# Side-chain changes in a minibinder against a bacterial PIN domain protein

The starting design was a 64-residue minibinder, modelled against a bacterial PIN domain-containing protein.

Starting design: MSAYLARFISRKSYRILKRLFLQEFGEDVEDDDDFLRLARRLAEEDVPWGYRAKRVLEKIEEGE

Target: MYIDTSCLFAFYIYETNSNHVDELINKSPDVFISRLTLIEMLSSLKKRARMNEISNSSVKKIYALFKDHISIGIFQVLDLDSLVFSNAEILLSSTSTPLRTLDALHLAVASENNLKIFTFDKTLIKAAKELQIGTLD

Backbone model:
Amino acid sequence: MYIDTSCLFAFYIYETNSNHVDELINKSPDVFISRLTLIEMLSSLKKRARMNEISNSSVKKIYALFKDHISIGIFQVLDLDSLVFSNAEILLSSTSTPLRTLDALHLAVASENNLKIFTFDKTLIKAAKELQIGTLD
Amino acid sequence: MSAYLARFISRKSYRILKRLFLQEFGEDVEDDDDFLRLARRLAEEDVPWGYRAKRVLEKIEEGE
């Protein structure tokens, strides 16, 4: 299973979908993310700190915890190679769905590794289905 | 992890929380009493990432 950053964020910071994400991650044998996910996670945490929803010290603690969970195998991190970037270009050219650049890269990573994607983003779900990339709910 | 705790949390969730307790309190979990004490301590801090500890404690109260 490949998860997007919105799902990963809900795993660490309580919101409406957190219990669903928690159950799915805990029952899944292998949970994949990518190096893009690391950057997006940090960006999302810093955005919440700018909005005064969490402190800057909390950003550091949550990100350190996330990195520690990677180190013990809770999440497996996939690298982006040149083929992922070439595939993302093809996916963007092939879809009528308005994909953002990072979303196309996520789909390319999932597709290259034969992974189903789990996301709450309806645009991303629609694009994945159009491109015959498996989805979970 | 004990058979008792396994009724309320998965092994993955137990591992996730142990790392969180080590980071927040510098304490490793040796038994169920340590786990529950640290879970209660984390739940009292009212931090965004502590909701899992609160949920585990709620499941135990509901199942008892």
């Amino acid at each position: 299973m490949y998860i997007d950053t919105s799902c990963l964020f809900a795993f660490y910071i309580y919101e409406t979908n957190s219990n669903h994400v928690d159950e799915l991650i805990n029952k899944s044998p292998d949970v994949f993310i990518s190096r893009l996910t690391l950057i997006e996670m940090l960006s999302s945490l810093k955005k919440r700190a700018r909005m005064n929803e969490i402190s800057n010290s909390s950003v550091k603690k949550i990100y350190a915890l996330f990195k520690d969970h990677i180190s013990i195998g809770i999440f497996q991190v996939l690298d982006l190679d040149s083929l992922v970037f070439s595939n993302a270009e093809i996916l963007l050219s092939s879809t009528s769905t308005p994909l953002r650049t990072l979303d196309a890269l996520h789909l390319a990573v999932a597709s290259e590794n034969n992974l189903k994607i789990f996301t709450f983003d309806k645009t991303l779900i629609k694009a994945a289905k159009e491109l015959q990339i498996g989805t979970l709910d | 992890m004990s058979a008792y705790l396994a009724r309320f949390i998965s092994r993955k969730s137990y591992r996730i929380l142990k790392r969180l307790f080590l980071q927040e309190f510098g304490e490793d979990v040796e038994d169920d009493d340590d786990f529950l004490r640290l879970a209660r301590r984390l739940a009292e801090e009212d931090v965004p990432w502590g909701y899992r500890a609160k949920r585990v404690l709620e499941k135990i109260e509901e199942g008892e």

The binder met the target mainly through its second and fourth helices. Helix 2 laid Ile16 and Leu20 against a hydrophobic surface that included target Phe11, Leu65 and Ile74, with salt bridges nearby. Helix 4 brought Tyr51 to target Phe11 and two arginines to target Asp22 and Glu23. In the loop before it, binder Pro48 and Trp49 added further contacts.

Every structure and outcome described here came from computational prediction, and none was measured. Each variant was compared with the template, meaning the best design up to that point.

## Arginine 55 to isoleucine

In helix 4, binder Arg55 hydrogen-bonded to target Asn19 and formed a salt bridge with target Glu23. The isoleucine variant was inferior by the score. It could not be placed reliably on the target, perhaps because a short hydrocarbon side chain can supply neither polar interaction.

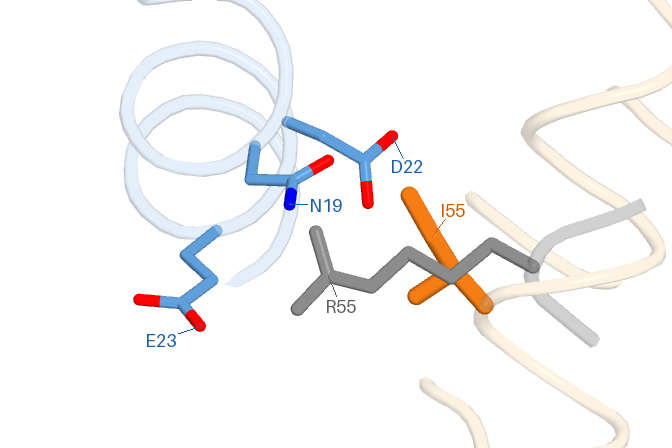
Arginine 55 to isoleucine, with the old side chain in gray, the new one in orange, and target Asn19, Asp22 and Glu23 in blue. Throughout, dashed lines are the polar contacts of just the one model drawn; some don't hold up in repeat predictions, and the text doesn't count them.

## Glutamine 23 to threonine

Binder Gln23, in helix 2, lay against target Leu65 and hydrogen-bonded to the target backbone at Lys61 and Leu65. With threonine, the modelled interaction became much stronger, and this variant became the template.

Thr23 kept the Leu65 contact without the hydrogen bonds. Elsewhere, binder Glu24 settled against target Lys61, and binder Arg52 against target Asp22. The shorter side chain may have allowed a closer fit that outweighed the lost bonds.

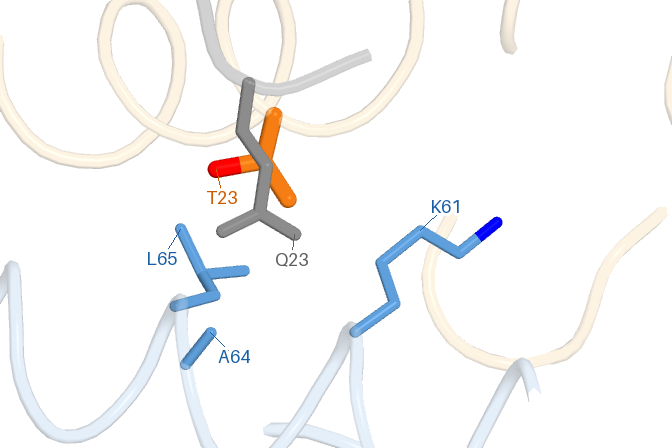
Glutamine 23 to threonine, with target Lys61, Ala64 and Leu65.

## Arginine 19 to alanine

From helix 2, binder Arg19 stretched along target Asp68, His69 and Ile72, forming a salt bridge with the aspartate. Alanine weakened the modelled interaction. Its methyl group only grazed target Leu65 and His69, suggesting that the arginine's reach, charge or both had been useful.

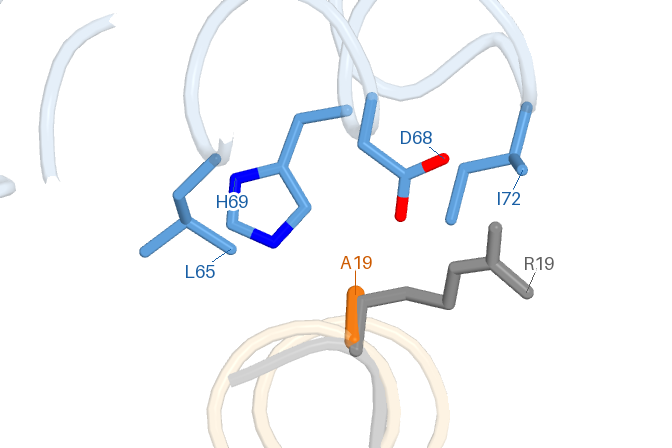
Arginine 19 to alanine, with target Leu65, Asp68, His69 and Ile72.

## Serine 13 to alanine

Binder Ser13, in helix 2, hydrogen-bonded through its backbone to target Asn26. By the score, the alanine variant was far inferior, and its position on the target was uncertain. Alanine has the same backbone, so that contact does not explain the result.

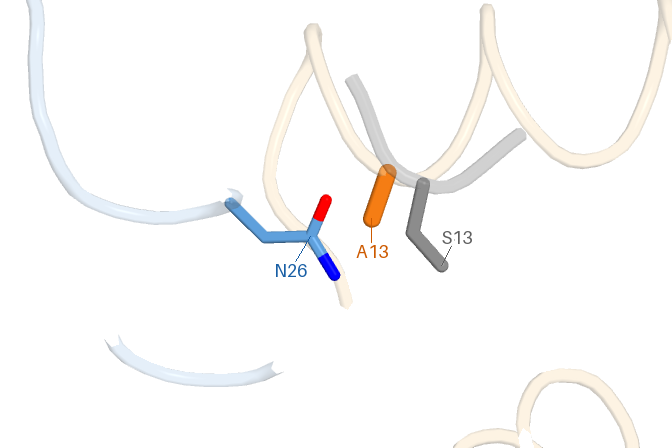
Serine 13 to alanine, beside target Asn26.

## Tyrosine 51 to tryptophan

Binder Tyr51, in helix 4, nestled among target Phe11, Tyr14 and Ser18 and hydrogen-bonded to the Phe11 backbone. The modelled interaction got weaker with tryptophan.

Trp51 kept these contacts and also reached target Asp22, while binder Ser10 and Ser13 gained contacts. However, binder Lys12 lost target Ile74, and binder Ile16 and Arg19 each lost an interaction with target His69. The larger ring may have shifted how helix 2 sat.

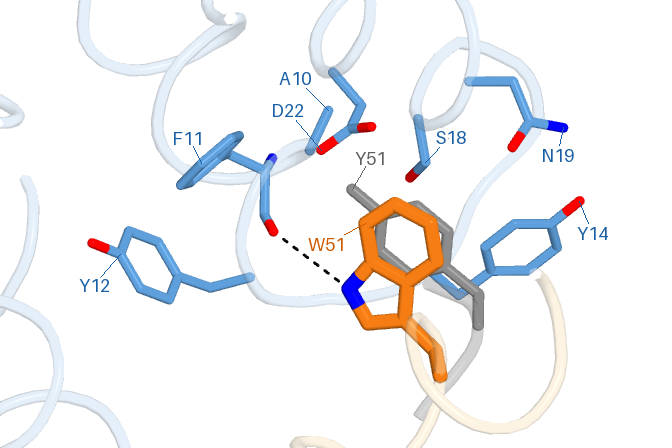
Tyrosine 51 to tryptophan, with target residues including Phe11, Tyr14, Ser18 and Asp22.

## Glutamate 24 to glutamine

In helix 2, binder Glu24 rested against target Lys61 and formed a salt bridge with it. Glutamine left the modelled interaction much weaker, and no dependable arrangement of the complex emerged. Since the two side chains are nearly the same shape, the missing negative charge was the likely cause.

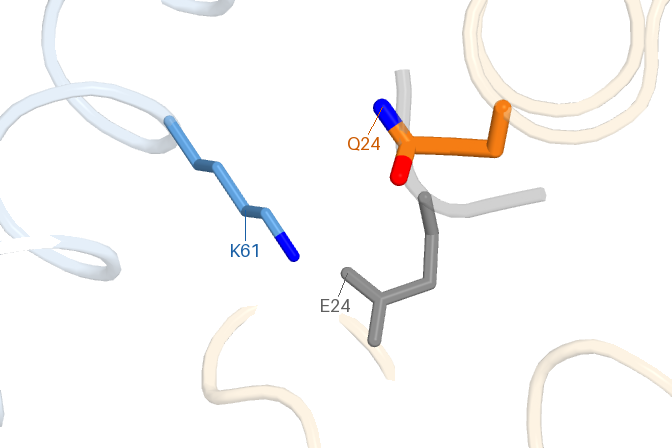
Glutamate 24 to glutamine, beside target Lys61.

## Arginine 19 to asparagine

Asparagine replaced the binder arginine that paired with target Asp68 and lay across target His69 and Ile72. This variant was far inferior by the score and had no trustworthy placement. Although polar, asparagine is neutral and was probably too short to span the same patch.

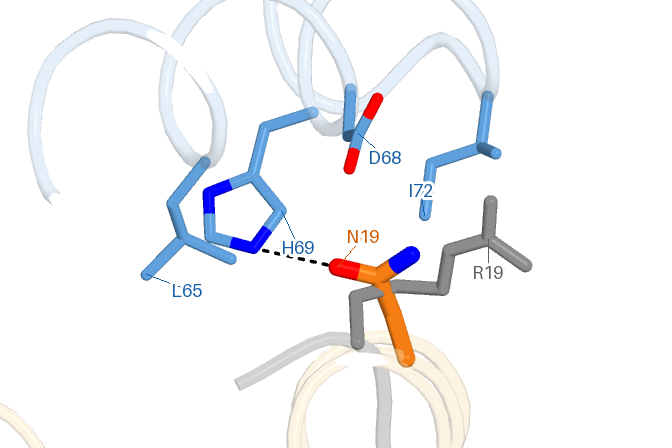
Arginine 19 to asparagine, with target Leu65, Asp68, His69 and Ile72.

## Tryptophan 49 to proline

The binder's loop residue Trp49 covered target Ser58 and Ile62 in the template. With proline there, the modelled interaction weakened sharply, and the binding geometry was left in doubt. Proline removes a broad aromatic surface and restricts the backbone, and either effect could have been responsible.

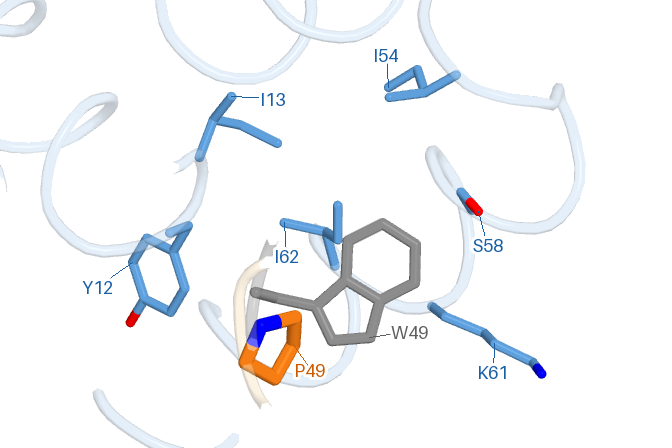
Tryptophan 49 to proline, with target residues including Ser58, Lys61 and Ile62.

## Arginine 55 to leucine

In the Thr23 template, binder Arg55 formed salt bridges with target Asp22 and Glu23. Leucine proved far inferior by the score.

Leu55 touched target Asn19 but could not pair with the acids. Binder Trp49 gained target Leu65, while binder Pro48 lost its backbone hydrogen bond to target Tyr14, and helix 2 lost interactions with target His69. Together with the isoleucine result, this suggested that the acidic patch favored a positive partner over a hydrophobic one.

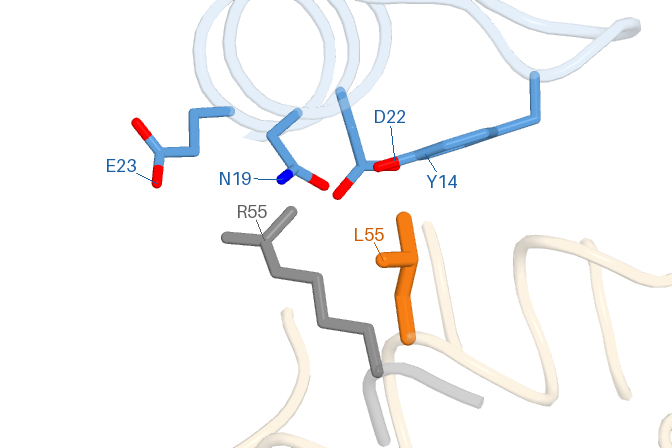
Arginine 55 to leucine, with target Tyr14, Asn19, Asp22 and Glu23.

## Isoleucine 16 to alanine

Binder Ile16, in helix 2, pressed against target Phe11 and Ile74, and its backbone hydrogen-bonded to target His69. Trimming it to alanine made the modelled interaction much weaker.

Ala16 kept the hydrogen bond and touched His69, but no longer reached Phe11 or Ile74. Despite some gains elsewhere, binder Thr23, Glu24 and Pro48 also lost packing contacts. The small side chain probably left a hydrophobic space unfilled.

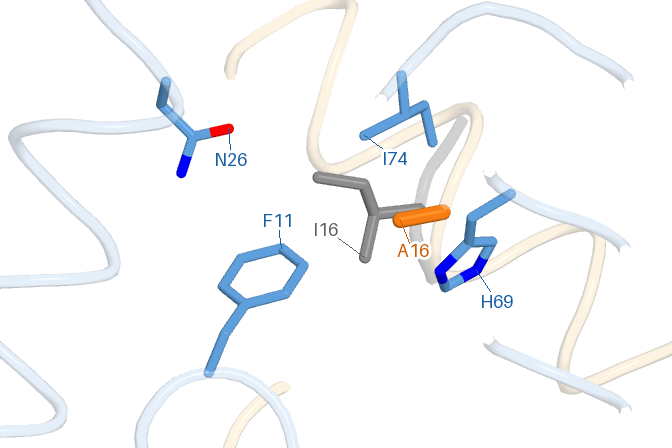
Isoleucine 16 to alanine, with target Phe11, Asn26, His69 and Ile74.

## Arginine 19 to serine

This change put a small hydroxyl side chain where binder Arg19 had met target Asp68, His69 and Ile72. The result was far inferior by the score, and the prediction could not settle where the binder sat. Like alanine and asparagine, serine presumably lacked the length and charge for this site.

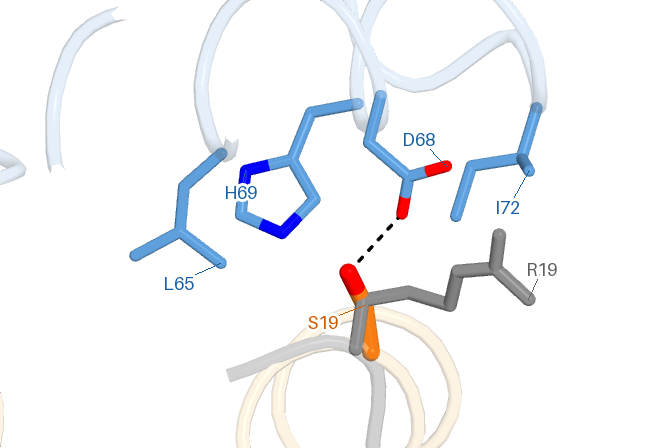
Arginine 19 to serine, with target Leu65, Asp68, His69 and Ile72.

## Isoleucine 16 to serine

Serine took the place of binder Ile16, whose side chain had contacted target Phe11 and Ile74. A much weaker modelled interaction followed, without a reliable structure for the complex. As with alanine, the likely problem was lost nonpolar bulk, and burying a hydroxyl group may have added a further cost.

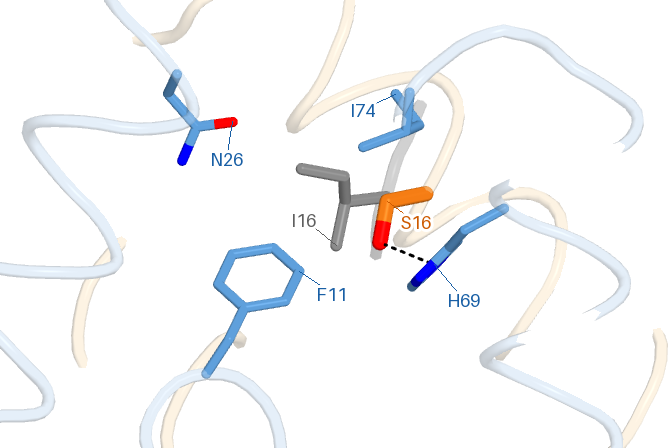
Isoleucine 16 to serine, with target Phe11, Asn26, His69 and Ile74.

## Lysine 12 to asparagine

Early in helix 2, binder Lys12 ran alongside target Ile25, Asn26 and Ile74 and hydrogen-bonded to the target backbone at Ile25 and Ser28. Asparagine was far inferior by the score, and its contacts could not be established. Lysine can lay its carbon chain over hydrophobic residues while its amine reaches backbone carbonyls, a double role for which asparagine was probably too short.

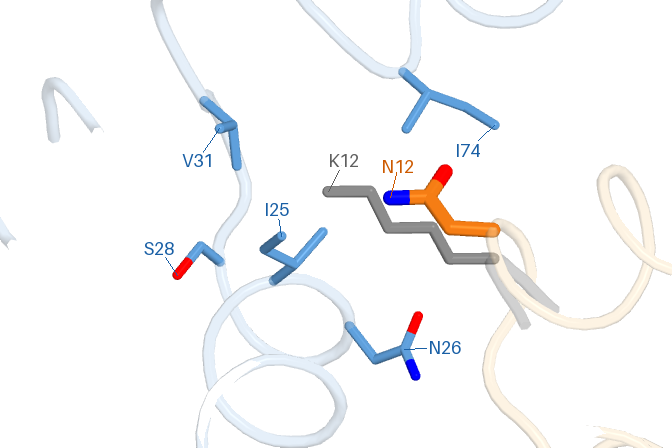
Lysine 12 to asparagine, with target Ile25, Asn26, Ser28, Val31 and Ile74.

## Serine 10 to glutamate

Binder Ser10, in the loop before helix 2, hydrogen-bonded to target Asn26. Glutamate greatly weakened the modelled interaction and left the binder's placement unclear. A longer, charged side chain that cannot donate a hydrogen bond may have fitted this close polar contact poorly.

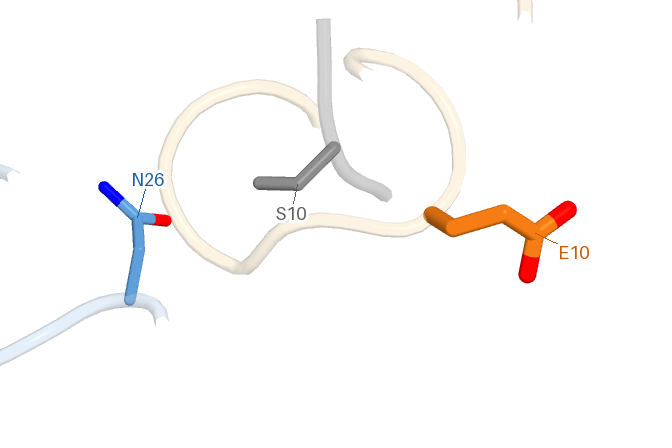
Serine 10 to glutamate, beside target Asn26.

## Leucine 22 to arginine

Binder Leu22 belonged to helix 2 but had no consistent contact with the target. The arginine variant was superior by the score and became the template, carrying Thr23 forward with it.

Arg22 made no lasting target contact either, so direct contacts do not explain the gain. Arginine may simply have suited an exposed helical position better than leucine did.

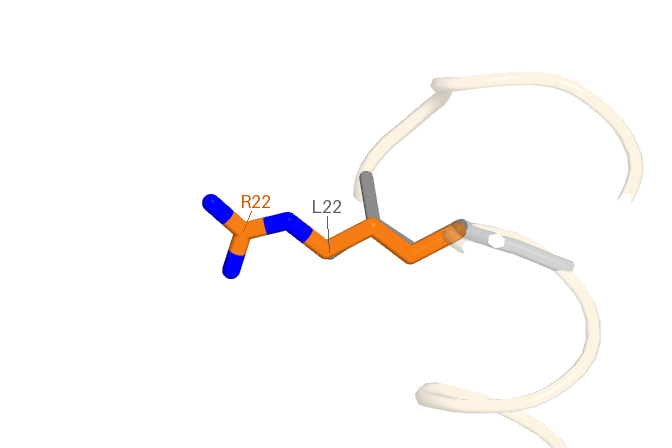
Leucine 22 to arginine, with no target residue near enough to be drawn.

## Arginine 19 to alanine, with Arg22 present

In the new template, binder Arg19 still formed its salt bridge with target Asp68 and touched target His69 and Ile72. Changing it to alanine made the modelled interaction much weaker.

Ala19 merely brushed those residues and target Leu65, and binder Thr23 lost contact with target Lys61. The nearby Arg22 apparently could not stand in for the missing arginine.

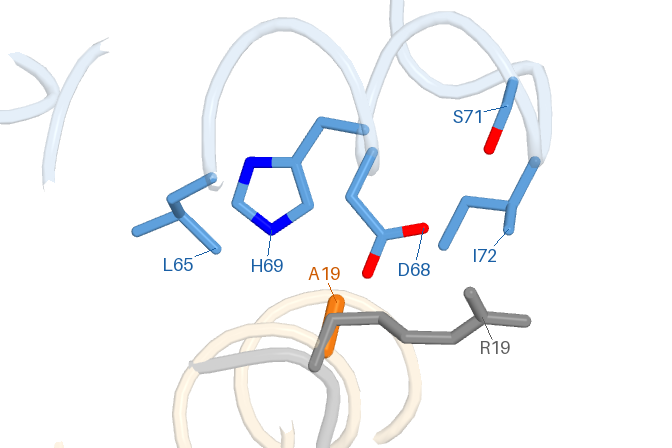
Arginine 19 to alanine, with target Leu65, Asp68, His69, Ser71 and Ile72.

## Tyrosine 51 to tryptophan, with Arg22 present

Binder Tyr51 had retained its place among target Phe11, Tyr14 and Ser18, including the bond to the Phe11 backbone. Against this template, tryptophan was far inferior by the score.

Trp51 again kept those contacts and added target Asp22, and binder Ser13 gained a hydrogen bond to target Asn26. Binder Arg52, however, lost its packing against Asp22. In both templates, the extra bulk seemed to gain contact at the expense of other binder residues.

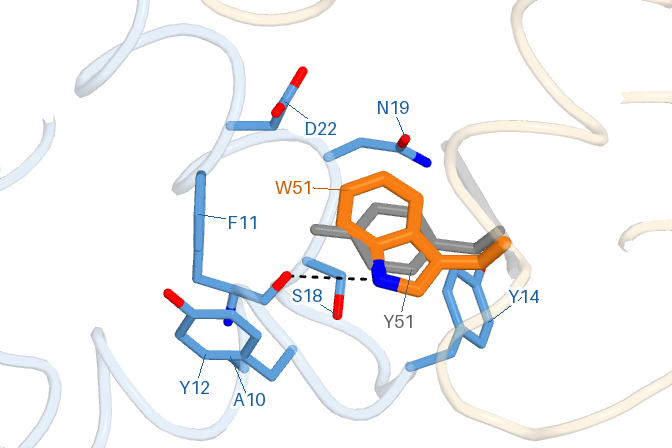
Tyrosine 51 to tryptophan, with target residues including Phe11, Tyr14, Ser18 and Asp22.

## Tryptophan 49 to tyrosine

Binder Trp49 now spanned Ser58, Lys61 and Ile62 on a target helix. The modelled interaction became much weaker with tyrosine.

Of those partners, Tyr49 kept only Ile62, although it added a backbone hydrogen bond with target Tyr12. Binder Pro48 and Arg55 gained contacts, while binder Glu24 and Arg52 lost some packing. Since both proline and tyrosine fell short, the breadth of tryptophan's double ring probably mattered.

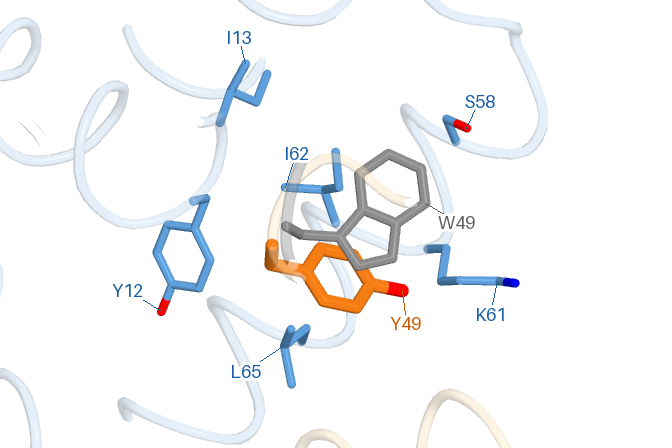
Tryptophan 49 to tyrosine, with target residues including Tyr12, Ser58, Lys61 and Ile62.

## Leucine 20 to glutamate

Binder Leu20, in helix 2, made a hydrophobic contact with target Leu65. By the score, glutamate was inferior.

Glu20 still touched Leu65, and binder Trp49 traded target Ser58 for that same leucine. Binder Glu24 lost its packing against target Lys61, and binder Arg55 its salt bridge with target Asp22. Placing a charge against a nonpolar side chain was probably unfavorable, even though the contact survived.

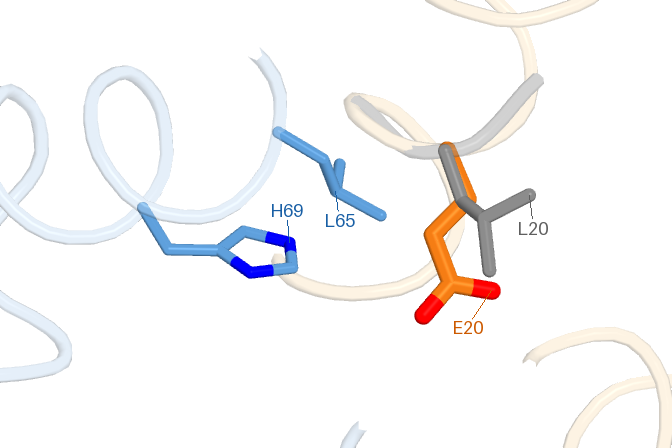
Leucine 20 to glutamate, with target Leu65 and His69.

## The final design: glutamine 23 to threonine and leucine 22 to arginine

The best design overall carried Thr23 and Arg22. It was far superior to the starting design by the score, and its interface was predicted with confidence.

Final design: MSAYLARFISRKSYRILKRLFRTEFGEDVEDDDDFLRLARRLAEEDVPWGYRAKRVLEKIEEGE

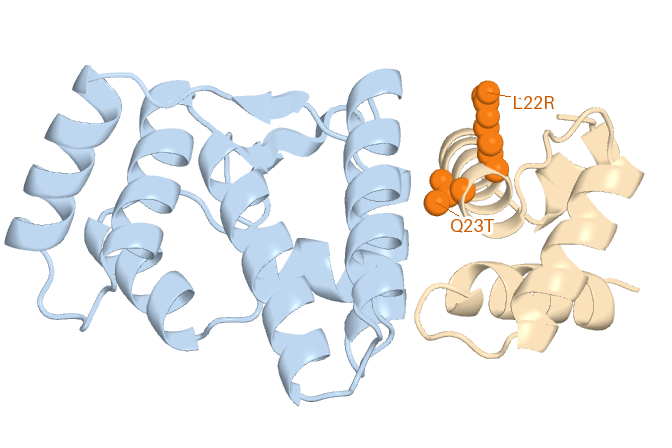
The whole final complex, with the target in pale blue, the binder in pale orange and the changed side chains, Arg22 and Thr23, as orange spheres.

## What the predictions favored against this target

The predictions favored nonpolar and aromatic side chains of particular sizes. Binder Ile16 supplied bulk against target Phe11 and Ile74, binder Leu20 matched target Leu65, and binder Trp49 offered a broad ring to target Ser58, Lys61 and Ile62. At binder position 51, tyrosine was preferred even though tryptophan touched more of the target.

Around these, the predictions favored complementary charges: binder Arg19 for target Asp68, binder Glu24 for target Lys61, and binder Arg55 for the target's Asp22 and Glu23 patch. Near target Asn26, they favored keeping the binder's long Lys12 and its small Ser10 and Ser13. The gains came from a compact threonine at binder position 23 and an arginine at position 22, outside the direct interface.

The changes to avoid in the binder, by these predictions, were removing the paired charges, shrinking Lys12, Ile16 or Trp49, enlarging Tyr51, taking the hydroxyl from Ser13, and placing glutamate at position 10 or 20.